# Antibody changes against a DUF4926 domain-containing protein

The target, a bacterial DUF4926 domain-containing protein: MKFEPYTDVALTCDLPKHRLKRGDIVKLVDRHIAADGTESYSIEVFNAVGDTIAVTIVPASALEALREDEVFCARPLNLA

The starting antibody Fv, with heavy (HC) and light (LC) chains each numbered sequentially: VH: QITLKESGPTLVKPTQTLTLTCTFSGFSLSTSEGLTSWIRQPPGKALEWLASIYSRDIKVYNPSLKSRLTVTKDTSKNQVVLTMTNMDPVDTATYYCARGRIGMNDYWGQGTLVTVSS VL: DIQMTQSPSSLSTSVGDRVTITCRASQDIDIFLAWYQQKPGKAPKLLIYDATTLQSGVASRFSGSGSGTDFTFTISSLQPEDVATYFCQQYLDTPWTFGQGTKLEIK

Predicted starting complex, target first:
Amino acid sequence: MKFEPYTDVALTCDLPKHRLKRGDIVKLVDRHIAADGTESYSIEVFNAVGDTIAVTIVPASALEALREDEVFCARPLNLA
Amino acid sequence: QITLKESGPTLVKPTQTLTLTCTFSGFSLSTSEGLTSWIRQPPGKALEWLASIYSRDIKVYNPSLKSRLTVTKDTSKNQVVLTMTNMDPVDTATYYCARGRIGMNDYWGQGTLVTVSS
Amino acid sequence: DIQMTQSPSSLSTSVGDRVTITCRASQDIDIFLAWYQQKPGKAPKLLIYDATTLQSGVASRFSGSGSGTDFTFTISSLQPEDVATYFCQQYLDTPWTFGQGTKLEIK
């Protein structure tokens, strides 16, 4: 997956700290390349009304490109 | 070359709202990428991240303080503004604005001490 | 939230000595750790980011190592101008958090 700022991508795994699940949509905001070439990405986590609720770094393997045969759905967060 | 300067009141009474302004020189907020952060340091204590705003108007807040904080950007004035409501004596600290890549800061203002006292 | 714990809290040593400061994260933060120097009355200065990468313009006597939860900051040969408080900061995940600092003094 190539870095393009403000690109929407899907999670391939859960992020429990942020109450996100596989398939949830996040936004790429930065790319980190380690000395050995390993790529990680800063992602912005939004709620449904567009507020940023977290910024976190995930490995490239935690992200996948959106496909044209997918549609967005609203998923409630597990809030108390 | 690139400088940040905090401005605002140095003395605030409990329950009042603090407004601090970070003014940038040496580059333009409207055309530059980067994250601007507000960070405070109580006397003799660790730094605490408060809030950040990206050049594209993305805002993120420390969850422990989110209900009291608002960060905004005014690109026409080359400024980032922090508002913190319901100030308490425990909020006495030096307040810094800083800028850098996401999460880490390589440009810092000189800081402004804000004292919250009756 | 990720807590950052530094050791020691203060250190007094001689010019020319090797200085070692450690930082422990409460959970795995990969390499996403920075080290700052703060002199009295001044803003912090970034020395090291991504655990080991020296910031441009920073003296080569400063270095960092580690990944995961255990990180080390080293001054190979202490200079008089290195009197300061040093602290780490994680930027893996918000809220971004700082260590409590290590005050370095010269005997």

Every structure and binding outcome described here is a computational prediction, not a measurement.

## HC V60L and LC L92E

Is HC V60L with LC L92E an upgrade?

Result: No, a predicted downgrade. In the starting design, HC Val60 (CDR-H2) rests on target Val55, while LC Leu92 (CDR-L3) lies against target Ile57 and forms backbone hydrogen bonds with it and Thr56. The mutant cannot be placed reliably. Extra bulk or a charge beside a hydrophobic residue could be responsible.

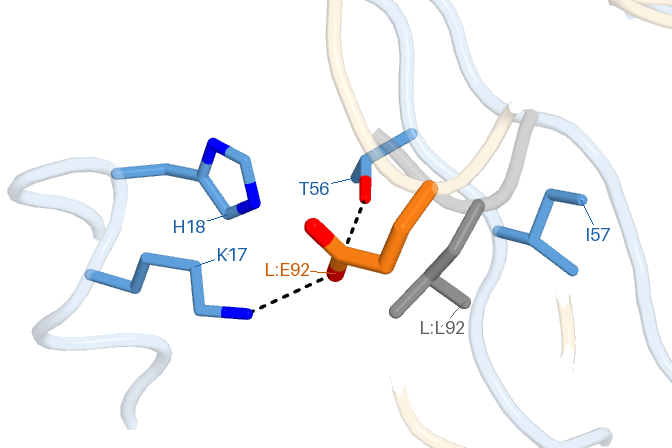
LC L92E, with the old side chain gray, the new one orange, and target Lys17, His18, Thr56 and Ile57 blue. The close-ups each come from a single predicted structure, whose polar contacts are dashed; a bond that most other predictions lack is treated as absent in the text.

## LC F32T

Is LC F32T beneficial, detrimental or neutral?

Result: Strongly detrimental, by prediction. LC Phe32 (CDR-L1) lies against target His32 and Ile57, and with threonine no dependable binding arrangement emerges. A small polar side chain probably cannot cover the surface that the ring spans.

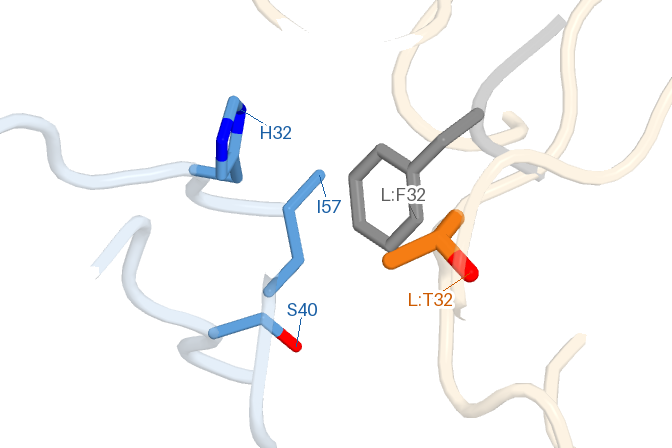
LC F32T with target His32, Ser40 and Ile57.

## HC I102L and LC T94E

Is binding increased, decreased or unchanged by HC I102L with LC T94E?

Result: Decreased, as modelled. The antibody shifts, and HC residue 102 (CDR-H3) moves from target Val29 to Val55, Thr56 and Ile57. LC Glu94 (CDR-L3) loses threonine's packing and hydrogen bonds with target Val55. A carboxylate may suit that hydrophobic spot poorly, but neither change is tested alone.

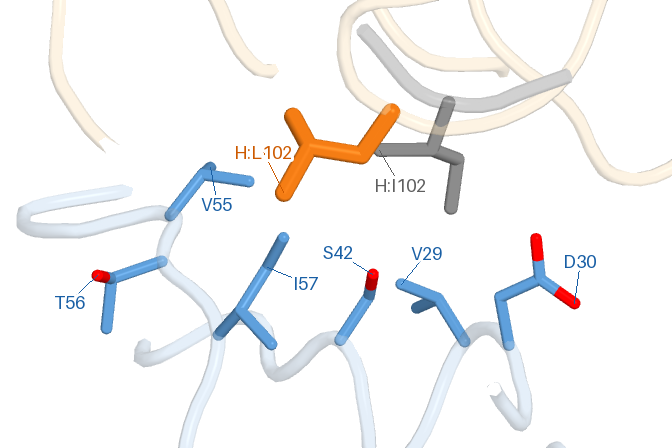
HC I102L with target Val29, Val55, Thr56 and Ile57.

## LC Y91L

Is LC Y91L an upgrade?

Result: No, a computed downgrade. LC Tyr91 (CDR-L3) only grazes target Ile57, yet the mutant's placement is uncertain. So faint a contact does not explain the loss; perhaps the ring supports the surrounding loops.

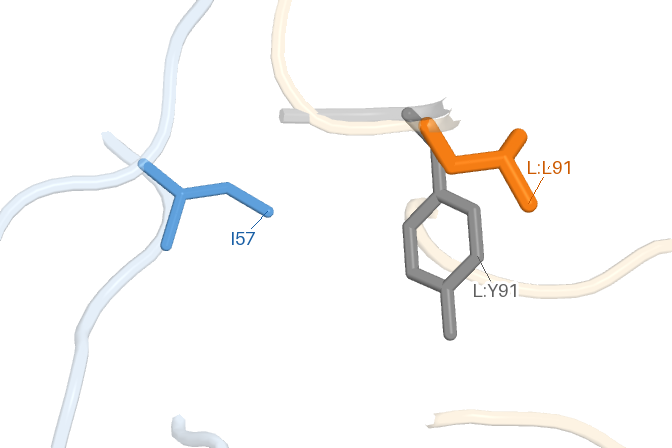
LC Y91L with target Ile57.

## HC I58V and LC F32V

Is HC I58V with LC F32V beneficial, detrimental or neutral?

Result: Predicted to be strongly detrimental. HC Ile58 (CDR-H2) originally touches target Glu44 and Thr52, but the mutant yields no trustworthy complex. Removing the LC Phe32 ring from target His32 and Ile57 is the likelier cause, given LC F32T.

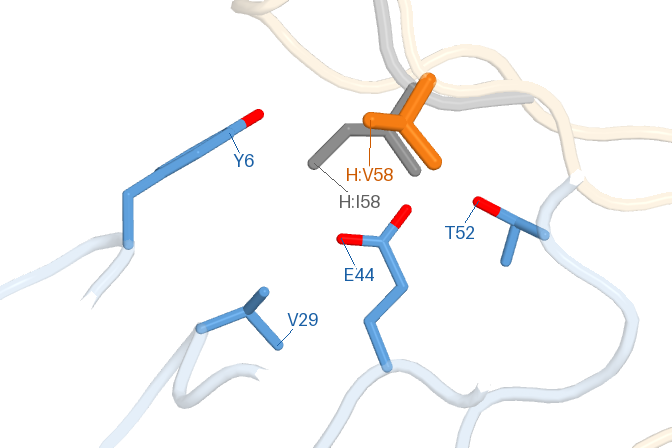
HC I58V, superimposed on the earlier pose, with target Tyr6, Val29, Glu44 and Thr52.

## HC R56K and HC I58V

Is binding increased, decreased or unchanged by HC R56K with HC I58V?

Result: Increased, by prediction, and this mutant replaces the start as the current lead. In CDR-H2, HC Lys56 keeps arginine's contact with target Tyr6, while HC Val58 retains target Glu44 and trades Thr52 for Tyr6. HC Ile102 also gains contact with target Asp30. The smaller pair may settle around the tyrosine more comfortably.

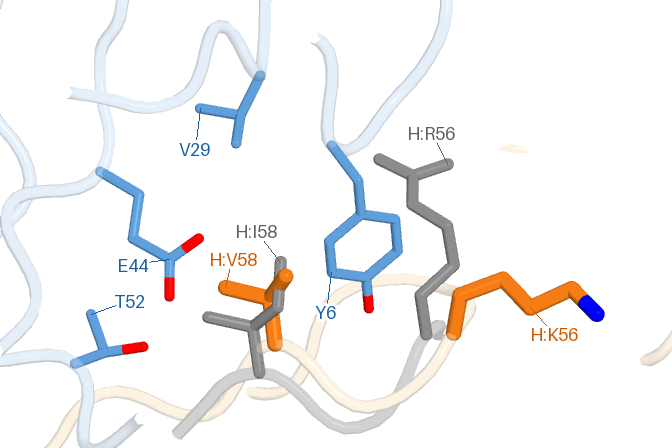
HC R56K and I58V with target Tyr6, Val29, Glu44 and Thr52.

## HC D57L and LC Q27E

Is HC D57L with LC Q27E an upgrade?

Result: No, more of a predicted sidegrade, and neither change is kept. HC residue 57 (CDR-H2) makes no lasting target contact either way. LC Glu27 (CDR-L1) turns a glancing contact with target Lys17 into a salt bridge, whose benefit may be offset by the cost of shedding water.

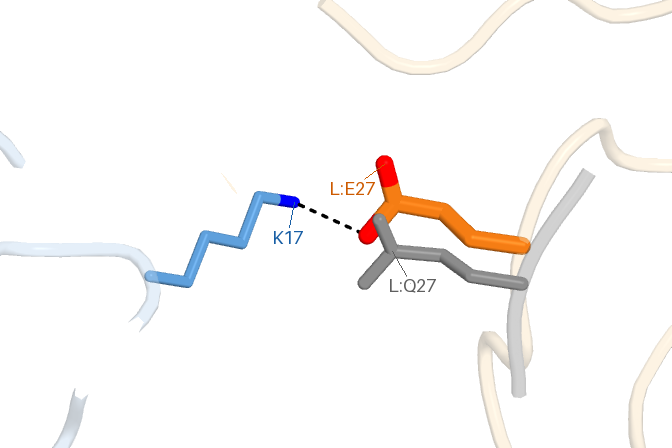
LC Q27E with target Lys17.

## HC I102V and LC Y91F

Is HC I102V with LC Y91F beneficial, detrimental or neutral?

Result: Neutral, as computed, so the current lead stands. HC Val102 still touches target Asp30 and Ser42, loses Val29, and adds a backbone hydrogen bond to Asp30. LC Phe91 presses more fully against target Ile57, but LC Leu92 and Asp93 lose some contacts. Gains and losses may cancel.

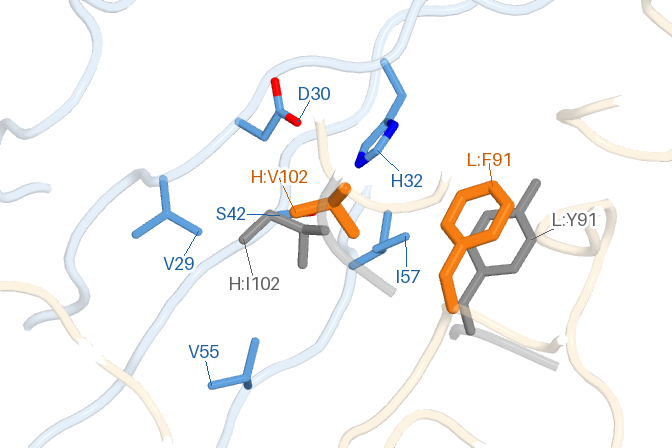
HC I102V and LC Y91F with target Val29, Asp30, Ser42 and Ile57.

## HC V58L

Is binding increased, decreased or unchanged by HC V58L?

Result: Predicted binding increases, making this the current lead. HC Leu58 keeps target Glu44 and exchanges Tyr6 for Val29. Its longer reach plausibly gives a better hydrophobic fit in this setting.

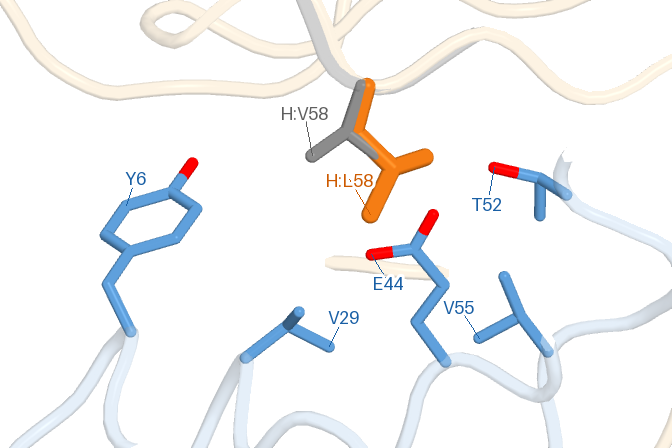
HC V58L with target Tyr6, Val29 and Glu44.

## LC L92G

Is LC L92G an upgrade?

Result: No, a modelled downgrade. The backbone hydrogen bonds to target Thr56 and Ile57 both survive, so the contacts offer no explanation. Glycine may loosen the loop, making it costlier to hold in place.

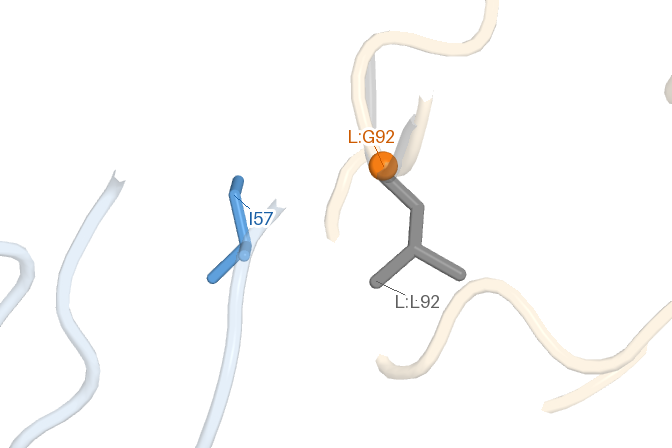
LC L92G with target Ile57.

## HC I102N

Is HC I102N beneficial, detrimental or neutral?

Result: Strongly beneficial, by prediction, and it joins the current lead. HC Ile102 simply leans on target Val29, Asp30 and Ser42. Asparagine sits against target Asp30 and His32, hydrogen-bonds to Ser42 and the Arg31 backbone, and bonds to Asp30 through its own backbone. Its amide probably satisfies polar groups that a hydrocarbon cannot.

Elsewhere, HC Ser55 gains a backbone hydrogen bond to target Tyr6, and HC Leu58 leaves target Val29 and Glu44. The gain comes despite HC Glu33 approaching the like-charged target Asp30.

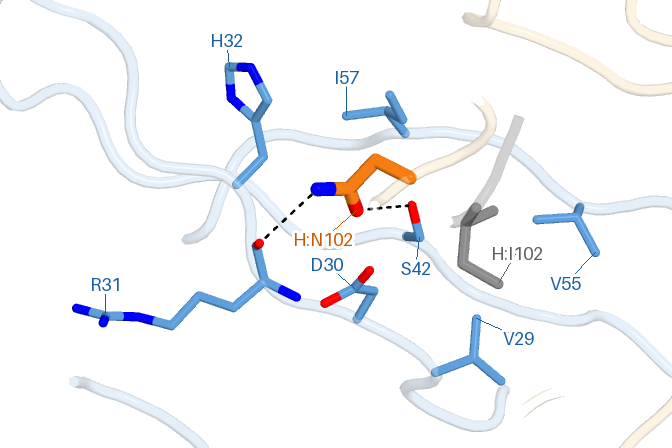
HC I102N with target Val29, Asp30, Arg31, His32 and Ser42.

## HC K56R

Is binding increased, decreased or unchanged by HC K56R?

Result: Essentially unchanged, as modelled, so lysine stays. Both residues rest against target Tyr6, suggesting that either long, positive side chain serves.

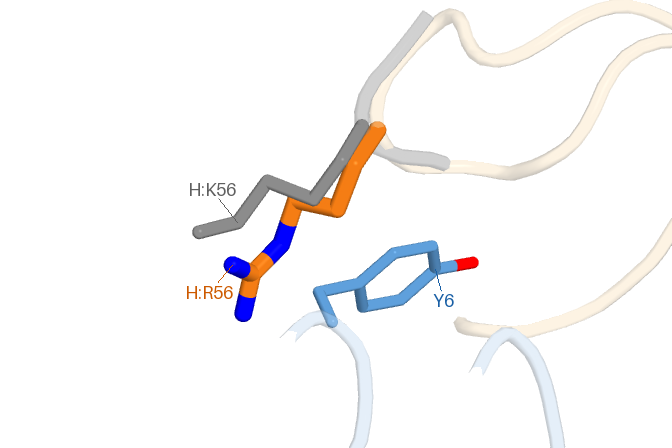
HC K56R with target Tyr6.

## LC I31V and LC D50S

Is LC I31V with LC D50S an upgrade?

Result: No, a predicted downgrade. LC Val31 (CDR-L1) loses isoleucine's faint contacts with target His32 and Ala34. LC Ser50 (CDR-L2) hydrogen-bonds to target His32 as aspartate does, but no longer packs against it. Shortening both side chains may leave that histidine less well covered.

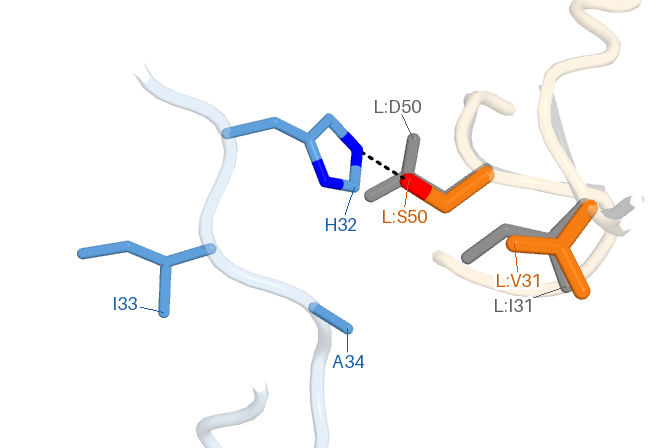
LC I31V and D50S with target His32, Ile33 and Ala34.

## LC I31F and LC T94S

Is LC I31F with LC T94S beneficial, detrimental or neutral?

Result: Neutral, by prediction, and neither is adopted. LC Phe31 makes fuller contact with target His32, without evident gain. LC Ser94 preserves threonine's packing and hydrogen bonds with target Val55, suggesting that a small hydroxyl-bearing residue suffices.

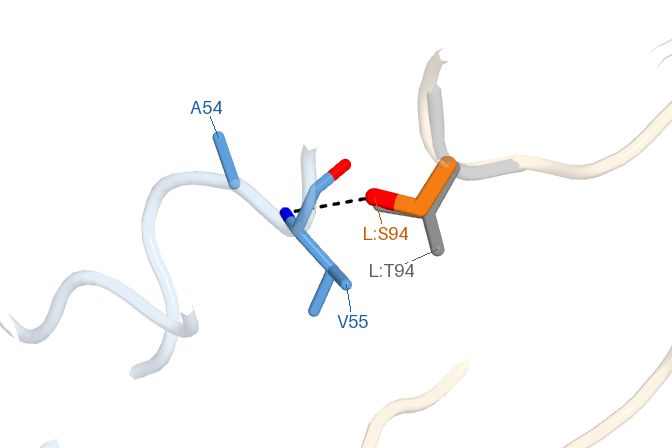
LC T94S with target Ala54 and Val55.

## HC N102G and LC D93E

Is binding increased, decreased or unchanged by HC N102G with LC D93E?

Result: Decreased, as computed. Of asparagine's contacts, HC Gly102 retains only the backbone bond to target Asp30. LC Glu93 (CDR-L3) keeps the salt bridge to target Lys17 and the hydrogen bond to His18, but touches Thr56 instead of bonding to it. The missing amide is a likely cause, though both changes may contribute.

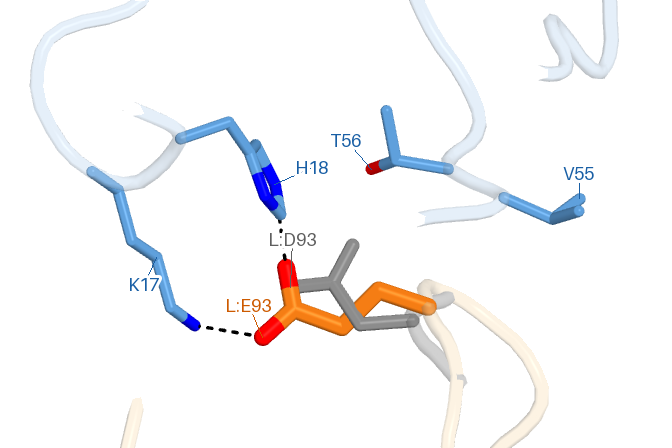
LC D93E with target Lys17, His18, Val55 and Thr56.

## HC L58V

Is HC L58V an upgrade?

Result: No, more of a modelled sidegrade, so leucine stays. In the current lead, HC Leu58 touches target Tyr6 and Lys27, whereas valine meets Tyr6, Val29 and Glu44. Leucine's earlier advantage apparently depends on its surroundings, which differ once HC Asn102 is present.

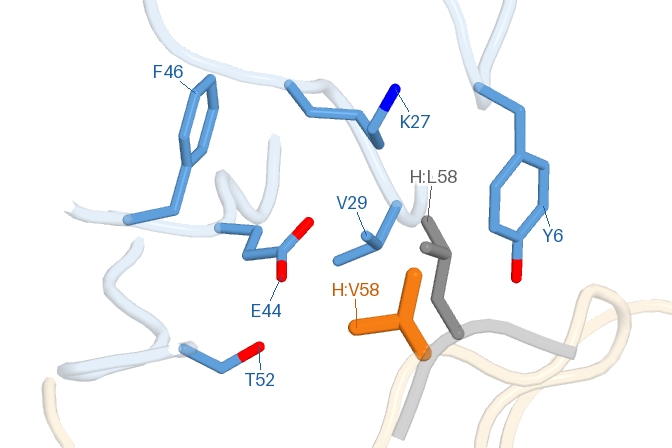
HC L58V with target Tyr6, Lys27, Val29 and Glu44.

## HC S55R and HC N102G

Is HC S55R with HC N102G beneficial, detrimental or neutral?

Result: Detrimental, by prediction. HC Arg55 (CDR-H2) keeps the backbone bond to target Tyr6 but replaces serine's other hydrogen bond with packing. HC Gly102 again loses the bonds to target Arg31 and Ser42, and LC Phe32 loses contact with target His32. Two setbacks sharing glycine point toward the amide's importance without isolating it.

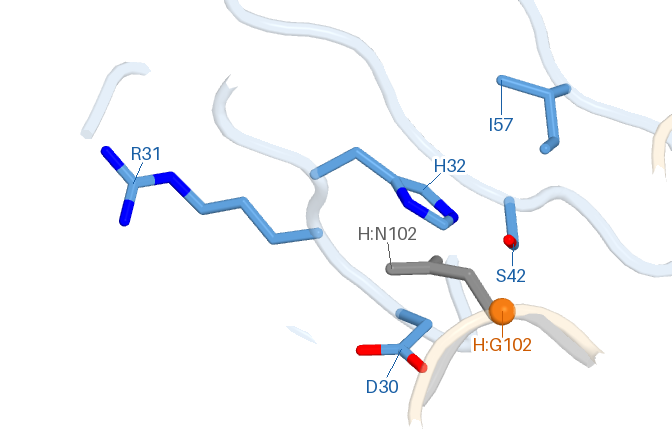
HC N102G with target Asp30, Arg31, His32 and Ser42.

## What does this target want from a binder?

The best design carries HC R56K, I58L and I102N, and is predicted to bind far better than the start, with a confidently modelled interface.

Its sequence: VH: QITLKESGPTLVKPTQTLTLTCTFSGFSLSTSEGLTSWIRQPPGKALEWLASIYSKDLKVYNPSLKSRLTVTKDTSKNQVVLTMTNMDPVDTATYYCARGRNGMNDYWGQGTLVTVSS VL: DIQMTQSPSSLSTSVGDRVTITCRASQDIDIFLAWYQQKPGKAPKLLIYDATTLQSGVASRFSGSGSGTDFTFTISSLQPEDVATYFCQQYLDTPWTFGQGTKLEIK

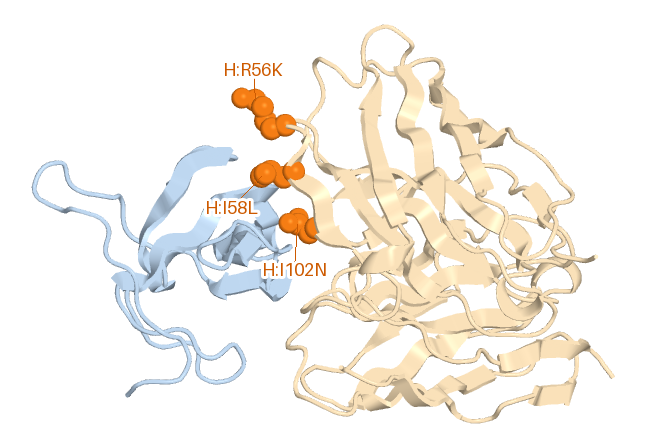
The final complex, with the target pale blue, the antibody pale orange and the changed side chains as orange spheres.

The predictions favor asparagine at HC 102, where it hydrogen-bonds with target Asp30, Arg31 and Ser42. Around target Tyr6, they favor lysine or arginine at HC 56 and leucine or valine at HC 58, with HC Tyr54 and Ser55 retained. They also favor an aromatic ring at LC 32 against target His32 and Ile57, and probably one at LC 91.

LC Leu92 and a small hydroxyl-bearing residue at LC 94 pair with the backbone of the target strand from Val55 to Ile57, while HC Val60 and LC Trp96 cover target Val55. HC Arg101 forms a salt bridge with target Asp30, LC Asp93 forms another with target Lys17, and LC Asp50 holds target His32.

The predictions disfavor shrinking LC Phe32, leucine at LC 91 and glycine at LC 92. Paired changes also caution, less conclusively, against glycine at HC 102, glutamate at LC 92 or 94, and shortening LC 31 and 50 together.